Q: Which part of the target, a bacterial guanine-specific ribonuclease with a cold-shock DNA-binding domain protein, does this 65-residue minibinder cover? The two starting chains are these.
Target: MAPSASSTKSAAADGTCDLSGLPPEADKTVELIQAGGPFPYPRNDGVVFGNYEGRLPKHERGYYHEYTVPTPGSKHRGKRRIVTGGAPQNDPPEYYYTGDHYESFCLIGGM
Starting binder: NLDEPEFARLLREGQTHLARGQFRQTLATLARMHKMLSASDEEHPEANEALERLGEAHDRKKAAQ

Predicted complex (target, then binder):
Amino acid sequence: MAPSASSTKSAAADGTCDLSGLPPEADKTVELIQAGGPFPYPRNDGVVFGNYEGRLPKHERGYYHEYTVPTPGSKHRGKRRIVTGGAPQNDPPEYYYTGDHYESFCLIGGM
Amino acid sequence: NLDEPEFARLLREGQTHLARGQFRQTLATLARMHKMLSASDEEHPEANEALERLGEAHDRKKAAQ
């Protein structure tokens, strides 16, 4: 019997997702990141993400940056974000997606 | 829009935790401040700067330990 069958796995370690399974606005956000903008929320998009809750792997300040993934039909920024990890900021090795306002993340595969 | 009195209270709480070397509590407070700012549709440059300064101060003090 698997002794850890009841251990709920953190989505961070096994939580990968395909870009094709995410809202199509995530594709656009990735395009903007790689182009260096312009971003729809210029004072919010591209800022350092502190990872204060430690849900992503630990790195020095400045490793992570966050970007809004717009929610269609909403007048608010919503809960969807992409967080990039590593350098360069416009072609980073890691892209994470959250649809629940930083409560969980999946690593976007095939990037 | 940002609940400015609550943000200011959290900032003071985080500064107190950091002064006492309570790093886990400082991080929890930073996370709450970040979520408040991120939930706002308006720009809050002073509040964002305050969050960043506290985060940087935490990192410096933690590293000096």

A: It covers a patch built mostly from loops, with two strand residues, Glu66 and Arg81. Target aromatics Phe49, Tyr52 and Tyr102 offer flat, greasy surface. Around them lie acids (Glu53, Glu66, Glu103), arginines (Arg43, Arg61, Arg77) and histidines (His76, His101). The binder meets this with its second helix, the loop after it, and its third helix. The poses and the verdicts on binding all come from computation; nothing here has been measured.

Q: The first step combines L30V, S38V and E56Q. On helix 2, Leu30 packs against target Tyr52, while Ser38 hydrogen-bonds through its side chain to Arg81, His101 and Tyr102 and through its backbone to Arg77 and Arg81. Glu56, on helix 3, only grazes Arg61. Is the binder predicted to improve?

A: It appears not; predicted binding worsens greatly, and the starting design stays the incumbent. The model gives no trustworthy placement, so there are no new contacts to read. A likely factor is that valine, being nonpolar, cannot replace the hydrogen bonds of the Ser38 side chain.

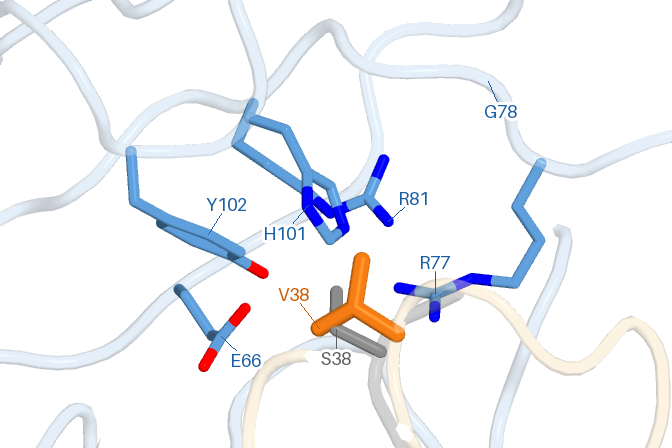
S38V laid onto the earlier design's pose, with the old side chain gray, the new one orange and target residues in blue, including Arg81, His101 and Tyr102. These views use one predicted model apiece and draw its polar contacts as dashes; some don't hold up in repeat predictions, and the text doesn't count them.

Q: What do L27E and E56D do to predicted affinity? Leu27 packs on Tyr52 from helix 2, and Glu56 has only its faint touch on Arg61.

A: They reduce it, by a large margin; the incumbent stands. Glu27 still lies against Tyr52, but binder His34 loses its own packing there. Asp59 gains a hydrogen bond to Tyr52, which does not rescue the design. Probably a charged side chain is a poor substitute for a nonpolar one against this aromatic ring.

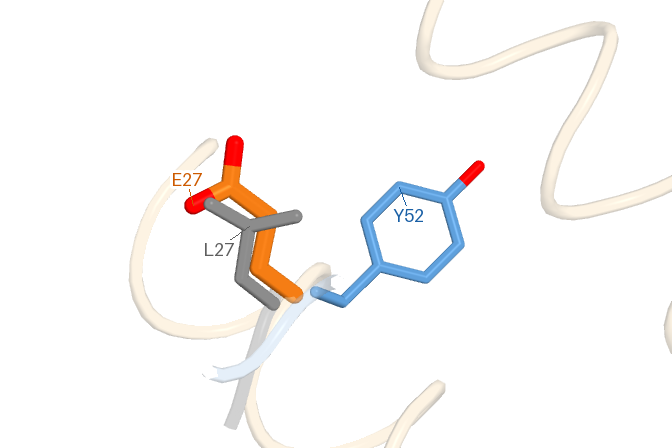
L27E beside target Tyr52.

Q: Would L30A, S40Q and E43Q be a predicted gain or a loss? Leu30 packs on Tyr52. In the loop, Ser40 is just within reach of Arg77, and Glu43 packs on and forms a salt bridge with target Arg43.

A: A loss, plain but not among the largest, so the incumbent is unchanged. Ala30 still meets Tyr52, Gln40 gains a backbone hydrogen bond to Arg77, and Gln43 keeps the packing but not the salt bridge. One plausible cause is that alanine offers Tyr52 less nonpolar surface than leucine.

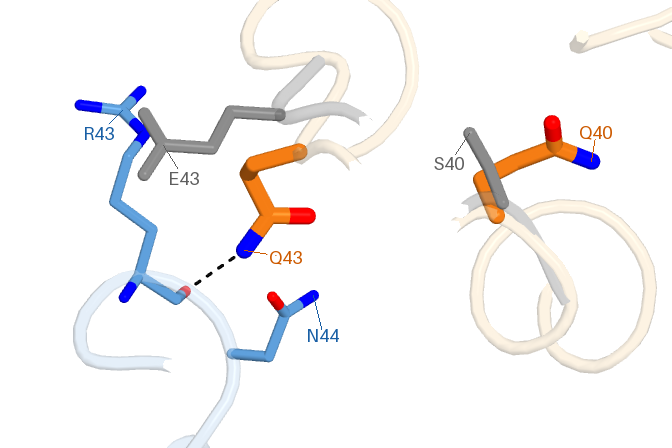
E43Q and S40Q near target Arg43 and Asn44.

Q: Characterise the predicted effect of A31R, K35S and D41H. On helix 2, Ala31 packs on Glu53, and Lys35 makes salt bridges with Glu53 and Glu103 while packing on His101 and Tyr102. Asp41, in the loop, hydrogen-bonds to His76 and to the backbone of Arg77.

A: Unfavourable: predicted binding suffers badly, and the incumbent remains. The model cannot settle on a pose. Serine has no charge with which to answer the two target acids, which may be part of the reason.

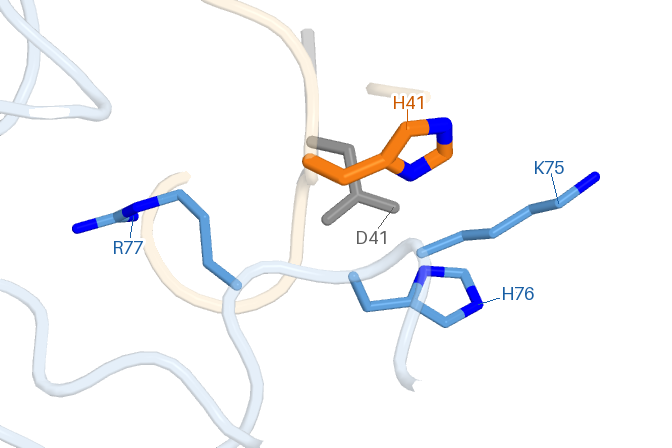
D41H near target Lys75, His76 and Arg77.

Q: After A31F, L37E and D41T, does predicted binding go down? Ala31 and Asp41 have the contacts just described; Leu37, also on helix 2, is barely in contact with Arg77.

A: Yes, it goes down a long way, and nothing is carried forward. Phe31 packs on Glu53 and Tyr102, Glu37 hydrogen-bonds to Asn44, and Thr41 keeps only packing on His76. Meanwhile Lys35 loses its salt bridge with Glu53 and its packing on Tyr102. The bulky Phe31 may be crowding that lysine.

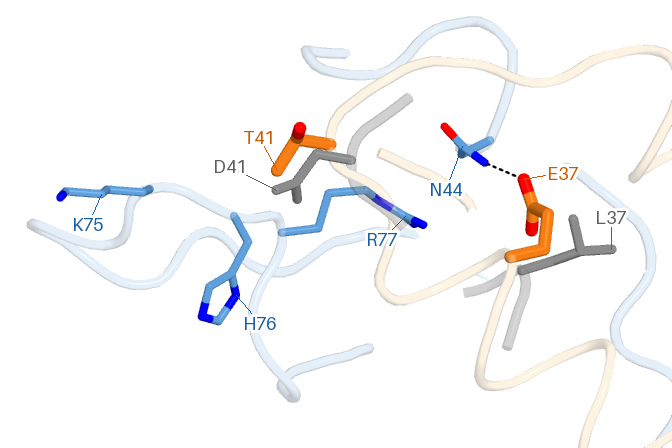
D41T and L37E near target Asn44, His76 and Arg77.

Q: Is the incumbent predicted to improve with L27F, L30G and S38A? The two leucines pack on Tyr52, and Ser38 holds its hydrogen bonds to Arg81, His101 and Tyr102.

A: It appears not; predicted binding is much worse, and the incumbent holds. No reliable interface emerges. Glycine leaves position 30 with no side chain to cover Tyr52, a likely contributor alongside the lost serine hydroxyl.

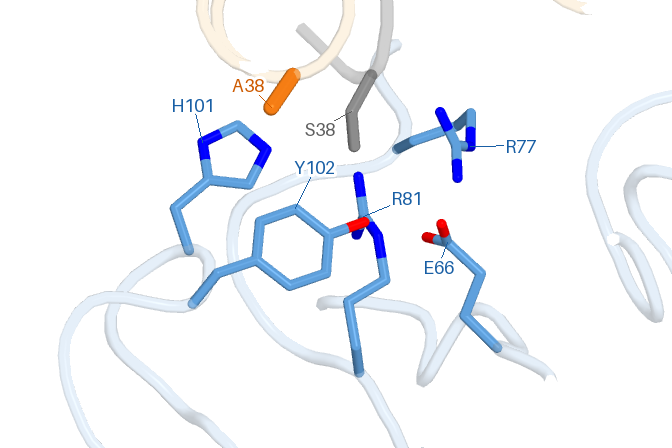
S38A near target Glu66, Arg81, His101 and Tyr102.

Q: What do L30I and K35Q do to predicted affinity? Leu30 rests on Tyr52; Lys35 pairs with Glu53 and Glu103.

A: They reduce it sharply, so both are dropped. The pose is too uncertain to interpret. Glutamine is neutral and cannot form the salt bridges lysine makes, which probably matters more than exchanging one nonpolar side chain for another.

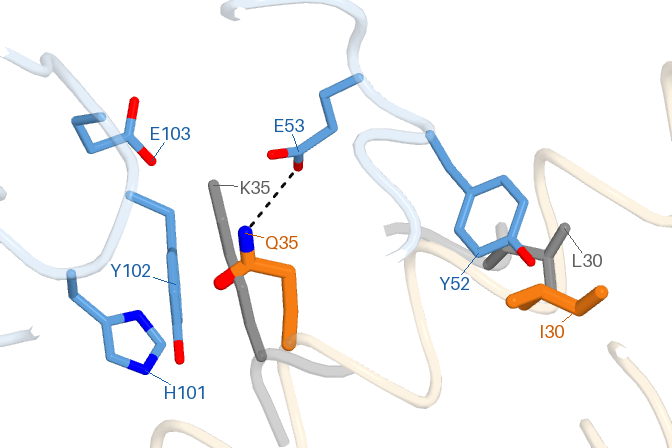
K35Q and L30I near target Tyr52, Glu53, Tyr102 and Glu103.

Q: Would L27T and H34Y be a predicted gain or a loss? Leu27 packs on Tyr52. His34, on helix 2, sits among Phe49, Tyr52 and Tyr102 and hydrogen-bonds to Glu66.

A: A loss, and a large one; the incumbent stays. The model offers no dependable contacts. Threonine is smaller and more polar than leucine, and tyrosine is bulkier than histidine, so both changes may disturb the aromatic patch.

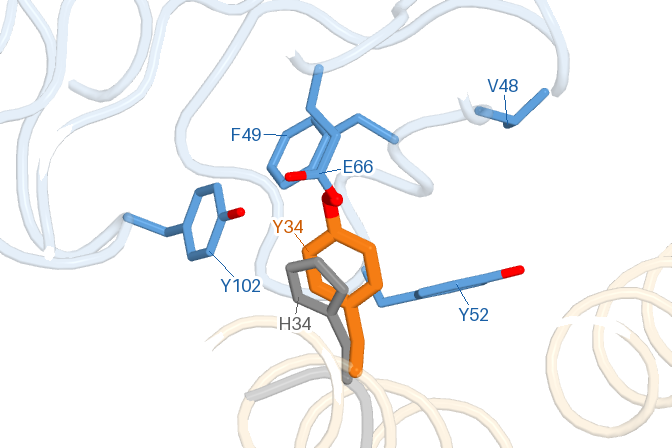
H34Y near target Phe49, Tyr52, Glu66 and Tyr102.

Q: Characterise the predicted effect of L30V and S40D, where Leu30 packs on Tyr52 and Ser40 hardly reaches Arg77.

A: Unfavourable: predicted binding falls far, leaving the incumbent in place. Again the interface cannot be placed with confidence. The old contacts do not explain so large a drop: valine is only a little smaller than leucine, and an acid near an arginine might have been expected to help.

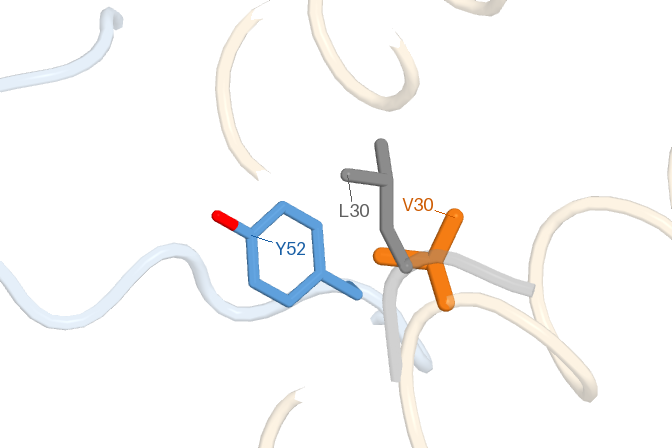
L30V beside target Tyr52.

Q: After A31M, A39L and L51F, does predicted binding go down? Ala31 packs on Glu53; Ala39, at the end of helix 2, brushes His101; Leu51, on helix 3, brushes Tyr52.

A: Yes, it goes down heavily, and the incumbent is kept. No firm pose survives. All three new side chains are larger, so crowding is a fair guess, though the step cannot say where.

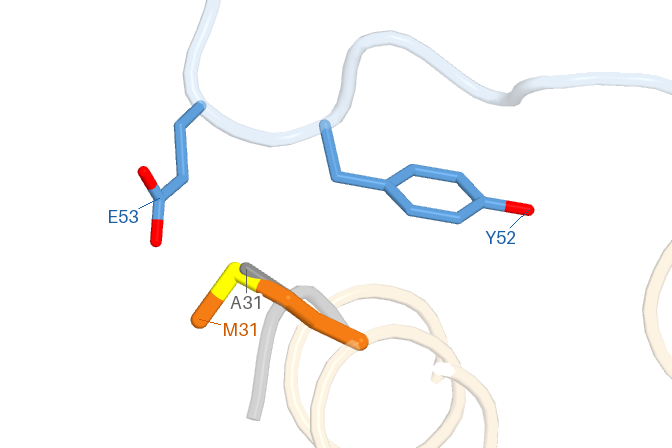
A31M near target Tyr52 and Glu53.

Q: Is the design predicted to improve with L30I, A31I and S40Y? These replace the leucine on Tyr52, the alanine on Glu53 and the loop serine near Arg77.

A: It appears not; predicted binding is far weaker, and none of the three is kept. The model finds no settled arrangement. Added bulk at position 31 or 40 may be to blame.

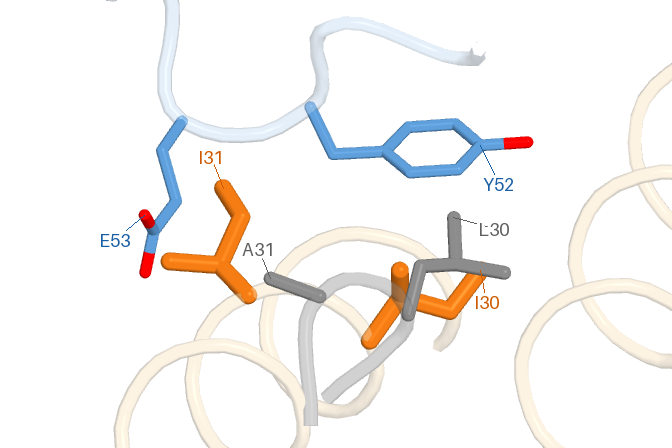
A31I and L30I near target Tyr52 and Glu53.

Q: What do L30M and N48R do to predicted affinity? Leu30 packs on Tyr52, while Asn48, on helix 3, has no steady contact with the target.

A: They leave it about level, so the incumbent is not replaced. Met30 still packs on Tyr52, as a similarly sized nonpolar side chain plausibly would. Arg48 makes only glancing contact with target Arg43 and Val47.

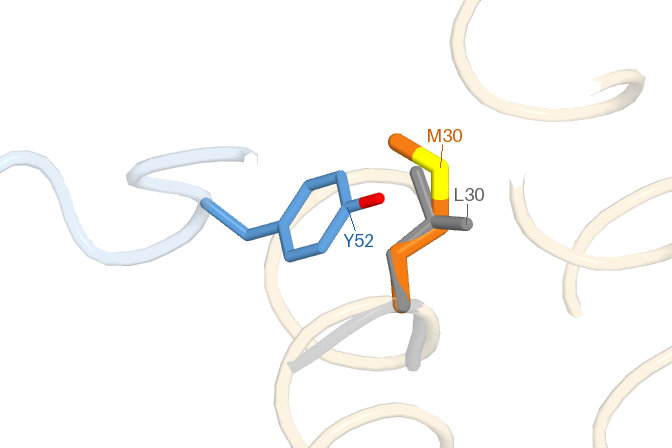
L30M beside target Tyr52.

Q: Would S38M, A39L and S40R be a predicted gain or a loss? Ser38 has its hydrogen-bond network, Ala39 skims His101, and Ser40 skims Arg77.

A: A loss, and a large one; the incumbent is unchanged. Met38 packs on Glu66 and Tyr102 and keeps the backbone hydrogen bonds to Arg77 and Arg81, but the side-chain ones vanish. Leu39 packs on His101, and Lys35 loses its packing on Tyr102. Methionine's inability to replace the serine's polar contacts is a likely cause.

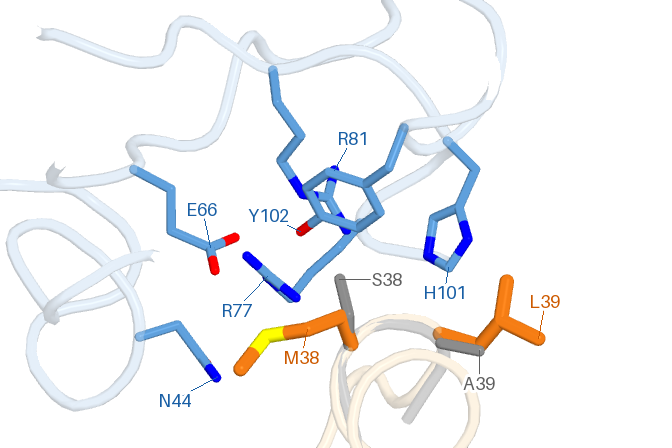
S38M and A39L near target Glu66, Arg81, His101 and Tyr102.

Q: Characterise the predicted effect of E43S, E52M and G55A. Glu43 forms a salt bridge with target Arg43. On helix 3, Glu52 does the same with Arg61, and Gly55 makes a backbone hydrogen bond to Arg61.

A: Favourable: predicted binding improves, and all three mutations enter the new incumbent. Ser43 still packs on Arg43, Met52 lightly touches Tyr52, and Ala55 packs on Tyr52. Ser40 also gains a backbone hydrogen bond to Arg77. Extra nonpolar contact with Tyr52 may outweigh the two lost salt bridges, but the step does not separate the three.

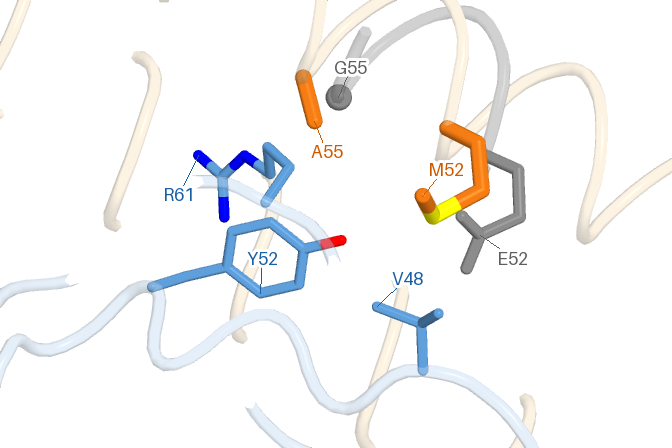
G55A and E52M near target Val48, Tyr52 and Arg61.

Q: From this incumbent, does predicted binding go down after A31S, K35Q and A55R? Ala31 packs on Glu53, Lys35 pairs with Glu53 and Glu103, and the new Ala55 packs on Tyr52.

A: Yes, it goes down steeply, and the incumbent stays. The binder adopts a different pose, in which none of the three positions keeps a steady target contact. Losing lysine's charge probably weakens its hold on the acidic side of the site.

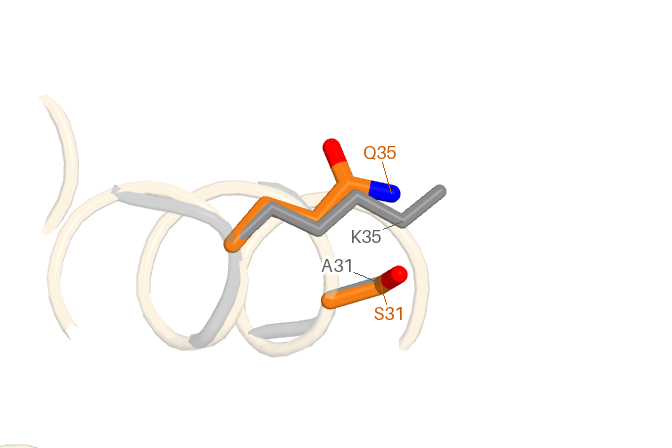
K35Q and A31S, with the old binder laid onto the new pose and no target residue close enough to be drawn.

Q: Is the incumbent predicted to improve with S40M and N48R? Ser40 has its backbone hydrogen bond to Arg77, and Asn48 touches nothing steadily.

A: It appears so, and both mutations are carried forward. Met40 keeps the backbone hydrogen bond. Arg48 now packs on Val47, and its side chain hydrogen-bonds to the backbone of Val48. Those added contacts may account for the gain, although arginine made little contact here when it was paired with L30M.

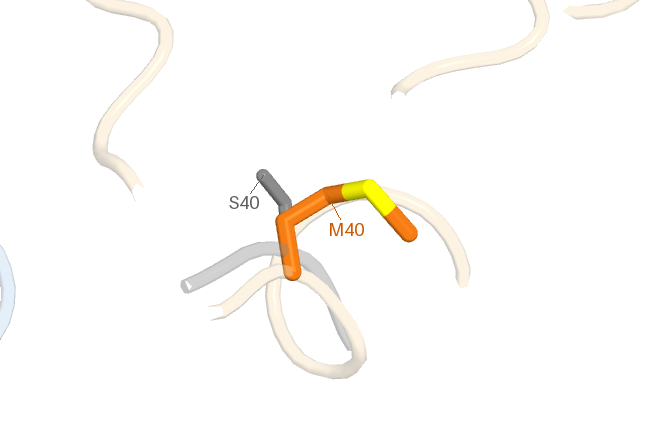
S40M, with no target residue close enough to be drawn.

Q: What do A31G, H34D and K35R do to predicted affinity? Ala31 packs on Glu53, His34 nestles among the aromatics and bonds to Glu66, and Lys35 pairs with Glu53 and Glu103.

A: They reduce it greatly, so the incumbent remains. Gly31 has only slight contact with Tyr52 and Glu53. Arg35 keeps both salt bridges but comes near target Arg55. Asp34 keeps packing only on Tyr52 and faces Glu66, where two negative charges probably repel.

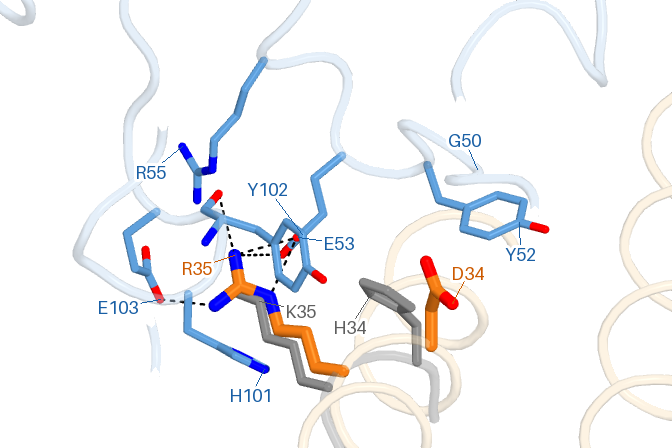
K35R and H34D near target Tyr52, Glu53, Arg55, Tyr102 and Glu103.

Q: Would M40Q, D41Y and P45D be a predicted gain or a loss? Met40 has a backbone hydrogen bond to Arg77, Asp41 bonds to His76 and the Arg77 backbone, and Pro45, at the start of helix 3, grazes target Arg43.

A: A loss, again large, with nothing carried forward. The pose shifts, and all three positions lose steady contact. Tyrosine lacks the negative charge of aspartate, which may matter beside His76.

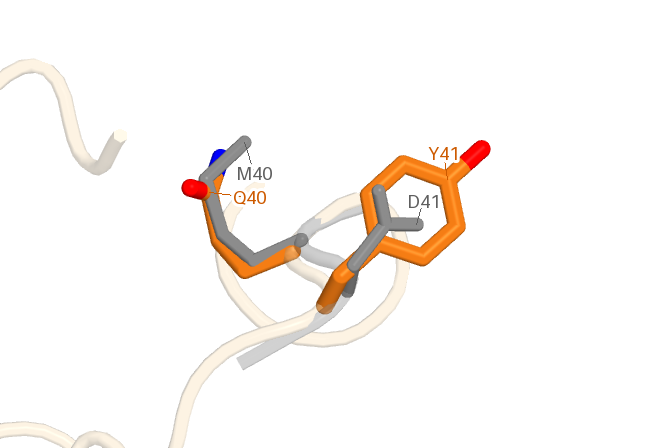
D41Y and M40Q, with the old binder laid onto the new pose and no target residue close enough to be drawn.

Q: Characterise the predicted effect of L30V, R48F and A55V. Leu30 packs on Tyr52, Arg48 on Val47 with a hydrogen bond to the Val48 backbone, and Ala55 on Tyr52 and Arg61.

A: Unfavourable: predicted binding suffers plainly, though less than in the steepest falls. Val30 and Val55 keep their packing partners, but Phe48 has no steady contact. Losing arginine's polar contact is the likeliest visible cause.

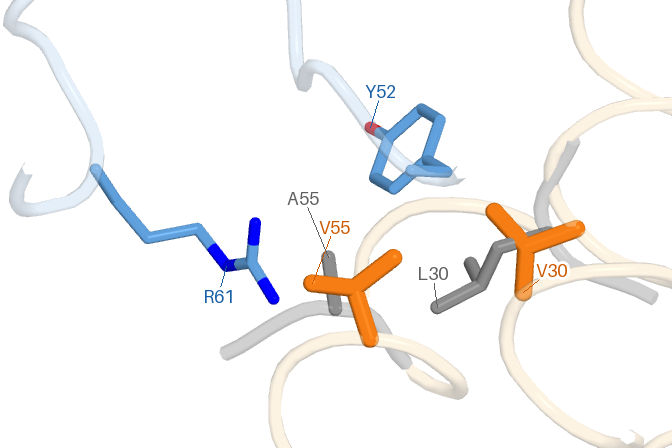
A55V and L30V near target Tyr52 and Arg61.

Q: Which design stands at the end?

A: The incumbent carrying E43S, E52M, G55A, S40M and N48R is the overall best, predicted to bind far better than the start. In its modelled interface, Ser43 also hydrogen-bonds to target Arg43, and Met52 packs on Val48.
Final binder: NLDEPEFARLLREGQTHLARGQFRQTLATLARMHKMLSAMDESHPEAREALMRLAEAHDRKKAAQ

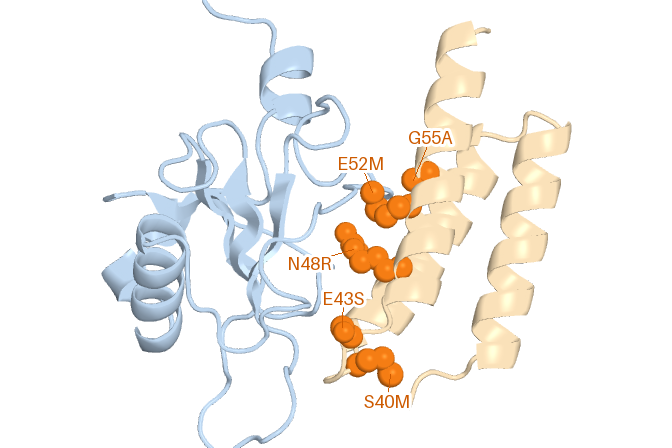
The whole final complex, with the target pale blue, the binder pale orange and the side chains that differ from the start shown as orange spheres.

Q: What, then, does this target want from a binder?

A: The predictions favor a nonpolar face on helix 2 against Tyr52. Leucine serves at 27 and 30, and methionine is tolerated at 30; a charge at 27 or a stripped-down side chain at 30 looks unwise. Position 31 seems to want alanine, since larger, smaller and more polar replacements all appear in losing steps. Histidine suits 34, between the aromatics and Glu66, where an acid is best avoided. Position 35 needs a positive charge for Glu53 and Glu103; lysine is the safe choice, as arginine was tried only alongside other changes. Serine at 38 and aspartate at 41 supply polar contacts that no tested replacement matched.

On the loop and helix 3, the favored set is Met40, Ser43, Arg48, Met52 and Ala55: modest nonpolar contact near Tyr52 and Val48, plus an arginine reaching the Val48 backbone. The salt bridges once made from 43 and 52 appear dispensable in that setting. Every step changed several residues at once, so these are leanings for each position, not isolated effects.